# Nanobody replacements at the interface with an archaeal lipoate–protein ligase

The target is a lipoate–protein ligase from Euryarchaeota, and the sequence used here may represent a single domain of it. The site consists of two helical stretches and the adjoining loop and strand residues, and the binder is a nanobody (VHH) of 118 residues.

Target sequence: MKIFEYKPIGGKLISISFNYSNSIFSEVKIYGDFFIFPEEAIEILEKSIEGKSYSELSDTIDNFLSLGVRFYGITKQDLIEVFRGAINEK

Starting nanobody: QVQLQESGGGLVQPGGSLRLSCAASGFTFRDNFMSWVRQAPGEGREWVSSIIVASGSTYYADSVKGRFTIARDNVKNTLYLLMDSLKSDDTAVYYCARLSLRTGELSWGQGTQVTVSS

Modelled complex:
């Protein structure tokens, strides 16, 4: 189980936890001081990342944004960066 | 089998109105975040409006606020977009889309053309 936190400059804290096996995410949780709208979408995003590689995150997030899901306090790039930092952690 | 079928597009003059419909089947209608998304020729997709079907809470892009109204009919399992005060910039293919708030399944309709031209 990996646990990682990231506070972007000018943004809100993002906390994540996940298992990472064969470069595939499982048991994903995303939380922190940001808001997501609708609130129900955060658990759905967690489930949508499960079974995926890091390289698939950008398209996964874009699908949510294209439907009008919105993040407040963080950006798409902030989400991608927190996962990148987590998989590179020593 | 999930289906989203848009209708109601057409040619309209600036200042005119249209009502788009999206008939939904193959899923529990109330458990969804549903959206209208448009794509003009040569452009990327642009989000227009969304509704949380269960609560009826509605959301709009700034470019359409005050002109467009999203609505749903829980008896007919149908999503609507009432478009008033149409402008040439509203010309696009309009897609109905849904995100299941239970499963995360993403579904898109085939689109309906709206053309605003004098």
């Amino acid at each position: 189980m990996k646990i990682f936190e990231y506070k972007p400059i000018g943004g809100k804290l993002i906390s994540i936890s996940f298992n990472y096996s064969n470069s595939i995410f499982s048991e994903v949780k995303i939380y922190g001081d940001f808001f997501i709208f609708p609130e129900e979408a955060i658990e759905i995003l967690e489930k949508s990342i499960e079974g995926k590689s890091y390289s698939e995150l950008s398209d996964t997030i874009d699908n949510f944004l294209s439907l009008g899901v919105r993040f407040y306090g963080i950006t798409k790039q902030d989400l991608i960066e927190v996962f990148r930092g987590a998989i590179n952690e020593k | 089998q999930v289906q989203l079928q848009e209708s109601g597009g057409g040619l309209v003059q600036p200042g005119g109105s249209l009502r788009l419909s999206c008939a939904a089947s193959g899923f529990t209608f109330r458990d969804n975040f549903m959206s209208w998304v448009r794509q003009a020729p040569g452009e990327g997709r642009e989000w227009v409006s969304s509704i949380i079907v269960a609560s009826g809470s509605t959301y709009y892009a700034d470019s359409v606020k005050g002109r467009f109204t999203i609505a749903r009919d829980n008896v007919k399992n149908t999503l609507y977009l009432l478009m008033d005060s149409l402008k040439s910039d509203d010309t696009a293919v309009y897609y109905c889309a849904r995100l299941s708030l239970r499963t995360g399944e993403l579904s898109w309709g085939q689109g309906t053309q709206v053309t605003v031209s004098s």

In the starting model, binder residues F33, S35, W47, L99, L106 and W108 surround target L67, while binder S35 and S50 hydrogen-bond to its backbone. CDR2 lies against target F37 and P38, and CDR3 reaches target I44, N63 and F64.

All structures and outcomes here are computed predictions, and none has been confirmed by experiment. Each round makes one replacement in the incumbent, the best design up to that point, and is judged against it.

## CDR1 and the CDR3 periphery

Round 1 replaces S with Y at position 35 in CDR1, where the serine touches target L67 and hydrogen-bonds to its backbone. Predicted binding is far weaker, and the serine stays. The model cannot place this variant on the target reliably, so its contacts are unknown. Probably there is no room for an aromatic ring so close to target L67.

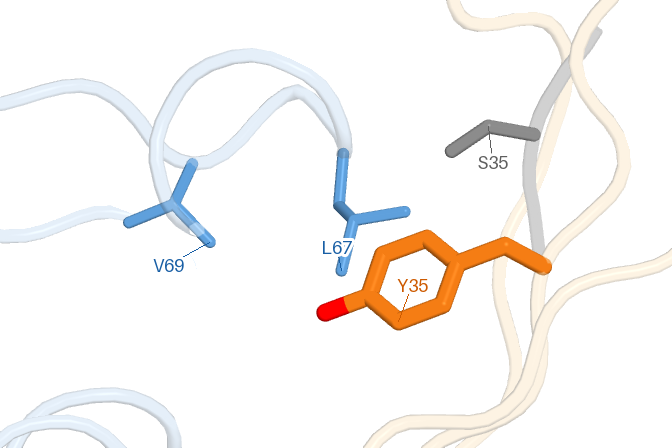
S to Y at position 35 is shown with target L67 and V69, with the old side chain in gray, the new one in orange and target residues in blue. These views use one predicted model apiece and draw its polar contacts as dashes; the text counts only contacts that most of the models share.

Round 2 tests R to L at position 102 in CDR3, where the arginine only grazes target I44 and K47. Predicted binding is essentially unchanged, and the starting design remains the incumbent. Leucine grazes the same residues, while binder I52 gains contact with target F37. The position seems too peripheral for a hydrophobic side chain to bury much surface.

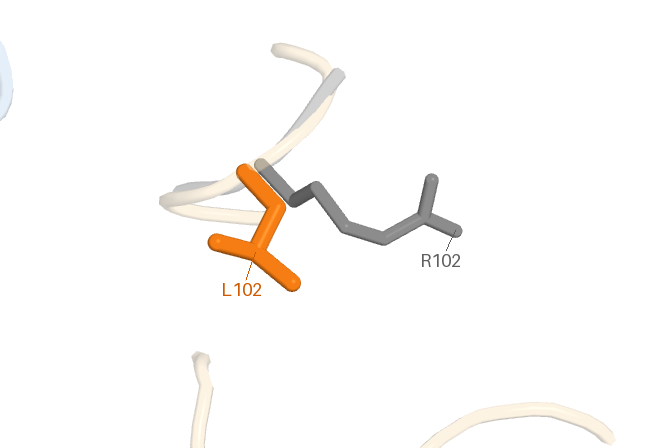
R to L at position 102 is shown, with no target residue near enough to be drawn.

Round 3 introduces F to Y at position 33 in CDR1, whose ring rests on target P38 and L67. The replacement is predicted to improve binding and is carried forward. Tyrosine keeps those contacts, reaches target V69 and hydrogen-bonds to the backbone of target L67. The likely advantage is that its hydroxyl satisfies a polar backbone group while the ring continues to cover nonpolar surface.

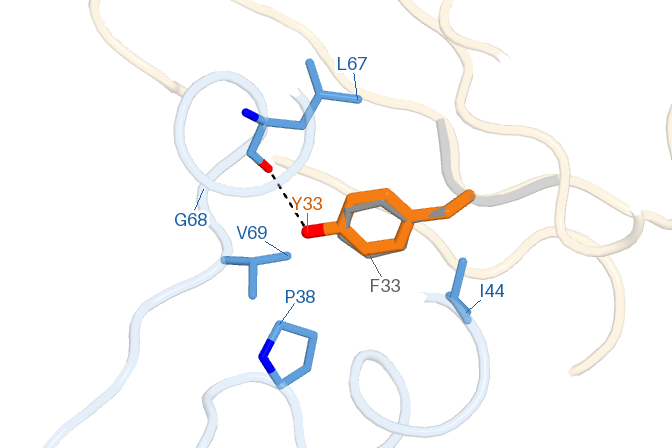
F to Y at position 33 is shown with target P38, I44, L67, G68 and V69, with the old binder superimposed on the new pose.

## CDR2 and target E40

Round 4 makes the replacement I to T at position 52, which in the incumbent lies against target E40. The modelled interface improves, and this variant becomes the incumbent. Threonine touches target P38 as well as E40, and the neighboring binder V53 now meets E40 through both packing and a hydrogen bond from its own backbone. A smaller, more polar side chain plausibly lets the loop settle beside the charged glutamate.

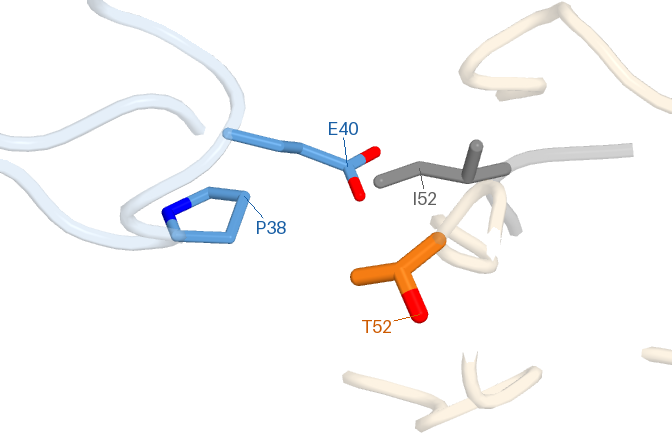
I to T at position 52 is shown beside target P38 and E40.

Round 5 tries V to K at position 53, where the valine has just acquired those contacts with target E40. The change is expected to reduce affinity and is discarded. Lysine finds no consistent partner on the target. Binder A97 and W108 lose contact with target L67, and the backbone of binder T103 gains a hydrogen bond to target K52. A nearby opposite charge is apparently insufficient, perhaps because the long lysine cannot point toward the glutamate without shifting the binder.

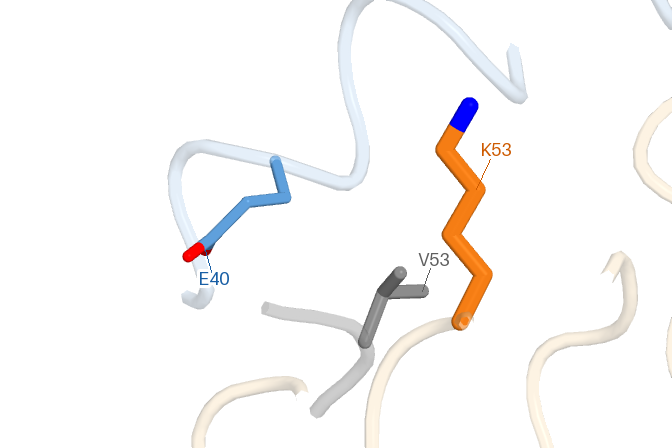
V to K at position 53 is shown with target E40.

Round 6 tests V to A at position 53, starting from the same valine against target E40. Predicted binding is much stronger, and alanine enters the incumbent. It gives up the packing against E40 but retains the backbone hydrogen bond. The backbone of binder A54 now bonds to that glutamate too, and binder L101 packs against it. Removing the branched side chain may let the loop backbone approach more closely.

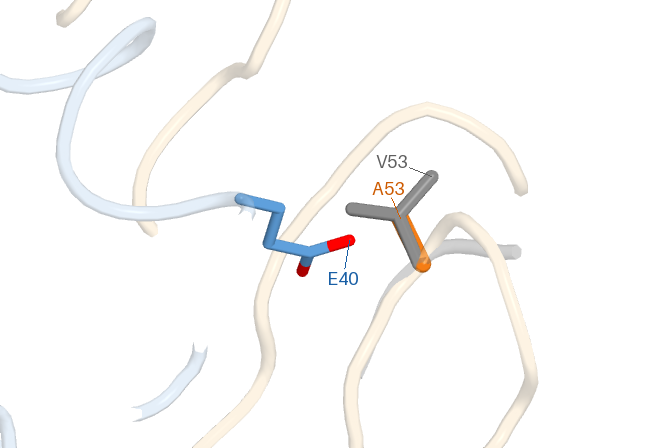
V to A at position 53 is shown with target E40.

Round 7 examines A to K at position 54, whose backbone hydrogen-bonds to target E40. The replacement is predicted to be harmless but brings no clear gain, so it is not retained. Lysine preserves the backbone bond and adds a salt bridge to target E43. Surface salt bridges often yield little once lost hydration and side-chain freedom are paid for, which may be the case here.

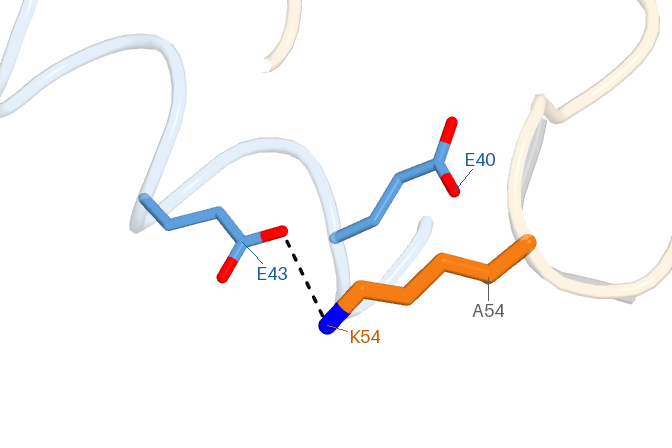
A to K at position 54 is shown with target E40 and E43.

## The pocket around target L67

Round 8 places A to Y at position 97, at the base of CDR3, where the alanine touches target L67. The modelled interface deteriorates sharply, and the incumbent stands. No dependable arrangement of the complex emerges. As at binder position 35, the likely cause is a large ring crowding the space that the target leucine occupies.

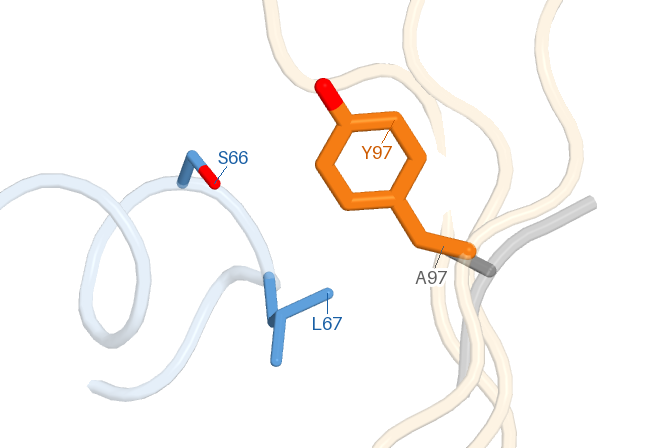
A to Y at position 97 is shown with target S66 and L67.

Round 9 tests Y to M at position 33, where the tyrosine contacts target P38, L67 and V69 and bonds to the L67 backbone. This is predicted to impair binding severely, and tyrosine is kept. Methionine only brushes target P38, E40, L67 and V69. Binder A54 and L101 lose their contacts with target E40, binder L99 moves from target I44 to N63, and the backbone of binder T103 bonds to target K52. Together with round 3, the result suggests that both the ring and its hydroxyl contribute, and that a flexible hydrophobic chain substitutes for neither.

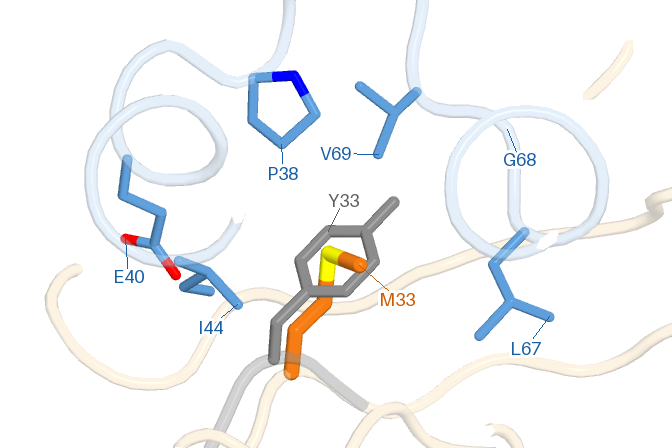
Y to M at position 33 is shown among target P38, E40, I44, L67, G68 and V69.

## The CDR2 backbone

Round 10 introduces A to P at position 53, where the alanine engages target E40 through its backbone. Predicted binding is far weaker, and the variant is dropped. Proline holds no stable contact with the target. The hydrogen bonds from binder A54 to target E40 and from binder S35 to target L67 disappear, as does the contact of binder Y33 with target V69. Although small, proline lacks an amide hydrogen and restricts backbone angles, and either property could disrupt the loop's fit.

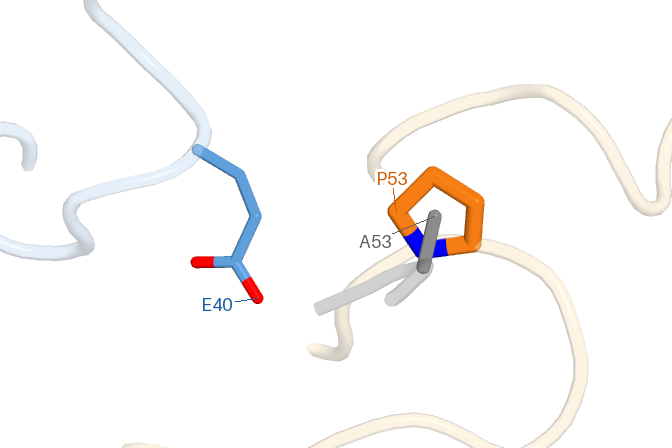
A to P at position 53 is shown with target E40.

Round 11 tries A to Y at position 53, again replacing the alanine whose backbone bonds to target E40. The replacement is expected to reduce affinity greatly, so alanine remains. Tyrosine lies against target E40 and I44 and hydrogen-bonds to the E40 backbone, but binder A54 and L101 lose their hold on that glutamate. Across valine, lysine, proline and tyrosine, the simplest inference is that this position needs little bulk and an ordinary backbone so that its neighbors can engage.

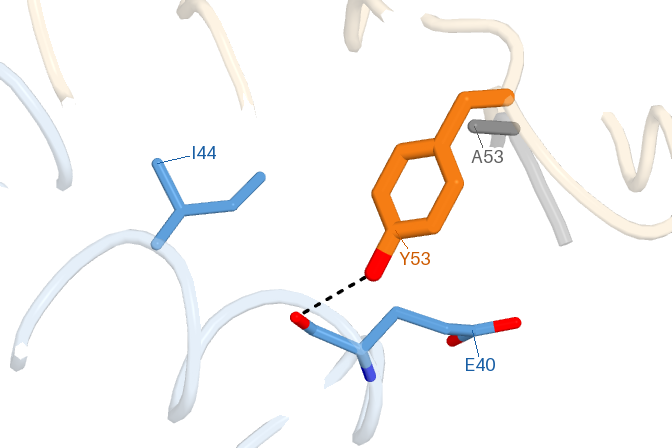
A to Y at position 53 is shown with target E40 and I44.

## CDR3 along the target helix from E40 to S48

Round 12 reverses a charge with R to E at position 102, where the arginine now makes only glancing contact with target K47. Predicted binding stays about level, and the incumbent is unchanged. Glutamate touches the lysine just as lightly and forms no salt bridge. With positive, hydrophobic and negative residues all faring alike, this side chain probably faces mostly solvent.

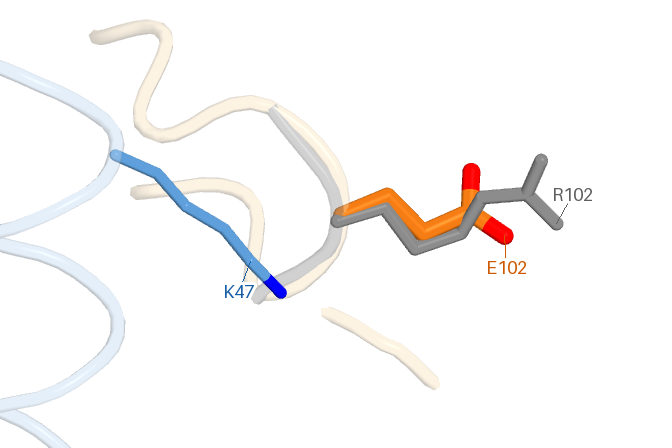
R to E at position 102 is shown with target K47.

Round 13 tests L to V at position 101, where the leucine rests against target E40 and I44. The change is predicted to be neutral and is not adopted. Valine keeps the contact with I44 but no longer reaches E40, which suggests that covering the hydrophobic isoleucine is the more useful role of this position.

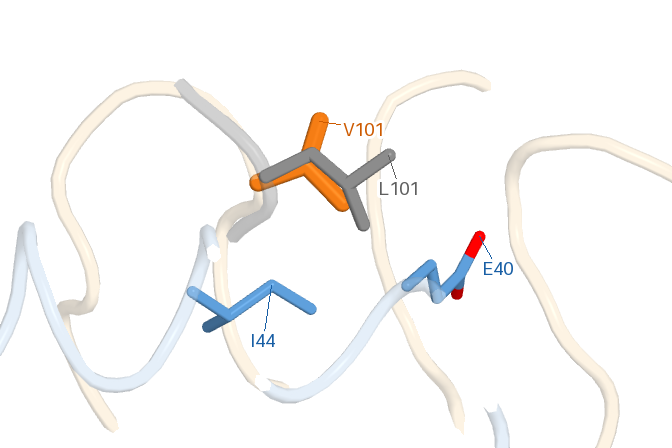
L to V at position 101 is shown with target E40 and I44.

Round 14 examines T to Q at position 103, where the threonine lies at the edge of contact with target K47 and S48. The modelled interface deteriorates markedly, and threonine stays. The glutamine backbone hydrogen-bonds to target K52, binder S55 bonds to target E40, and binder L99 and G104 engage target N63. Meanwhile, binder S35, A53 and L99 lose their respective interactions with the target L67 backbone, E40 and I44. The binder seems to shift into a poorer arrangement, although the contacts do not reveal why glutamine causes this.

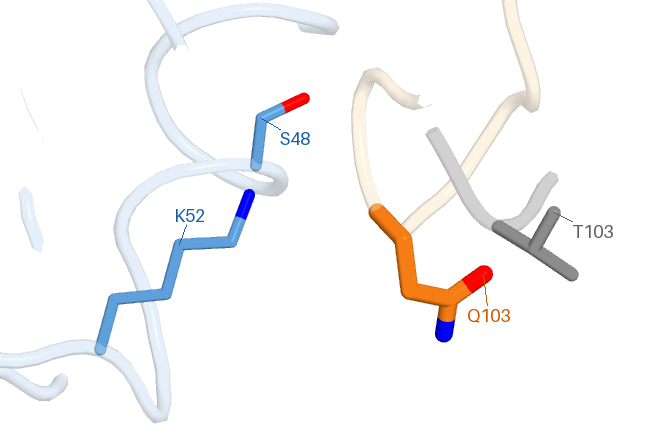
T to Q at position 103 is shown with target S48 and K52, with the old binder superimposed on the new pose.

Round 15 introduces S to M at position 100, where the serine scarcely reaches target I44. The replacement is predicted to be very harmful and is set aside. Methionine is equally marginal against I44, so direct contacts do not explain the result. Elsewhere, CDR3 gains contacts with target K52 and N63, while binder Y33 leaves target V69 and binder S35 and A54 lose their hydrogen bonds to the target. Serine may help maintain the shape of CDR3.

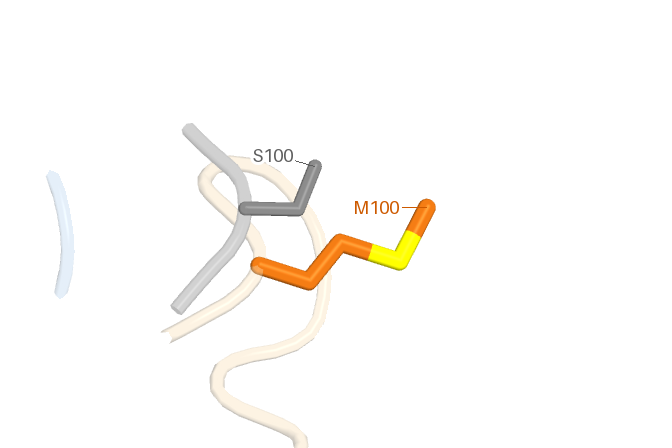
S to M at position 100 is shown with the old binder superimposed on the new pose and no target residue near enough to be drawn.

Round 16 tests L to W at position 101, replacing the leucine that contacts target E40 and I44. Predicted binding is much weaker, and leucine is retained. Tryptophan lies against target I44 and K47. Binder Y33 loses contact with target V69, and the hydrogen bonds from binder S35 to target L67 and from binder G104 to target S48 are lost. Since valine is tolerated here, the likely problem is excess bulk that pushes the binder out of position.

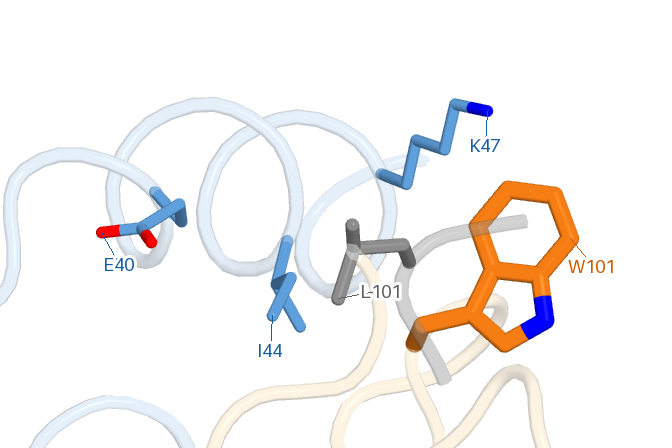
L to W at position 101 is shown with target E40, I44 and K47.

## The interface as a whole

The best design is the incumbent from round 6, which carries F to Y at position 33, I to T at position 52 and V to A at position 53. Its predicted binding is far stronger than that of the starting nanobody, and its interface is modelled with confidence.

Final nanobody: QVQLQESGGGLVQPGGSLRLSCAASGFTFRDNYMSWVRQAPGEGREWVSSITAASGSTYYADSVKGRFTIARDNVKNTLYLLMDSLKSDDTAVYYCARLSLRTGELSWGQGTQVTVSS

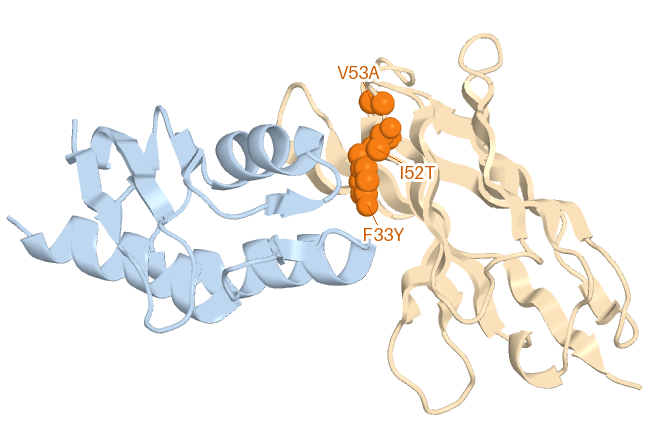
The whole final complex is shown with the target in pale blue, the binder in pale orange and the side chains that differ from the start as orange spheres.

The predictions favor a binder that encloses target L67 and hydrogen-bonds to its backbone. Binder Y33, S35, W47 and S50 supply the hydrogen bonds, while A97, L99, L106 and W108 complete the hydrophobic enclosure. Of these positions, only 33, 35 and 97 are varied here. Tyrosine is preferred at 33 over phenylalanine and methionine, and the small residues at 35 and 97 are strongly preferred to tyrosine.

At target E40, the predictions favor a compact CDR2 that bonds through its backbone, with a small polar threonine at binder position 52 and alanine at 53. Against target I44, they favor a moderately sized aliphatic residue, leucine or valine, at binder position 101. Binder positions 54 and 102 tolerate the replacements tried, but matching a nearby target charge brings no predicted benefit.

The choices to avoid, according to the models, are bulky rings at binder positions 35, 53, 97 and 101, proline or lysine at 53, and loss of the ring at 33. Longer side chains in place of binder S100 and T103 are also disfavored, even though these residues make little contact with the target.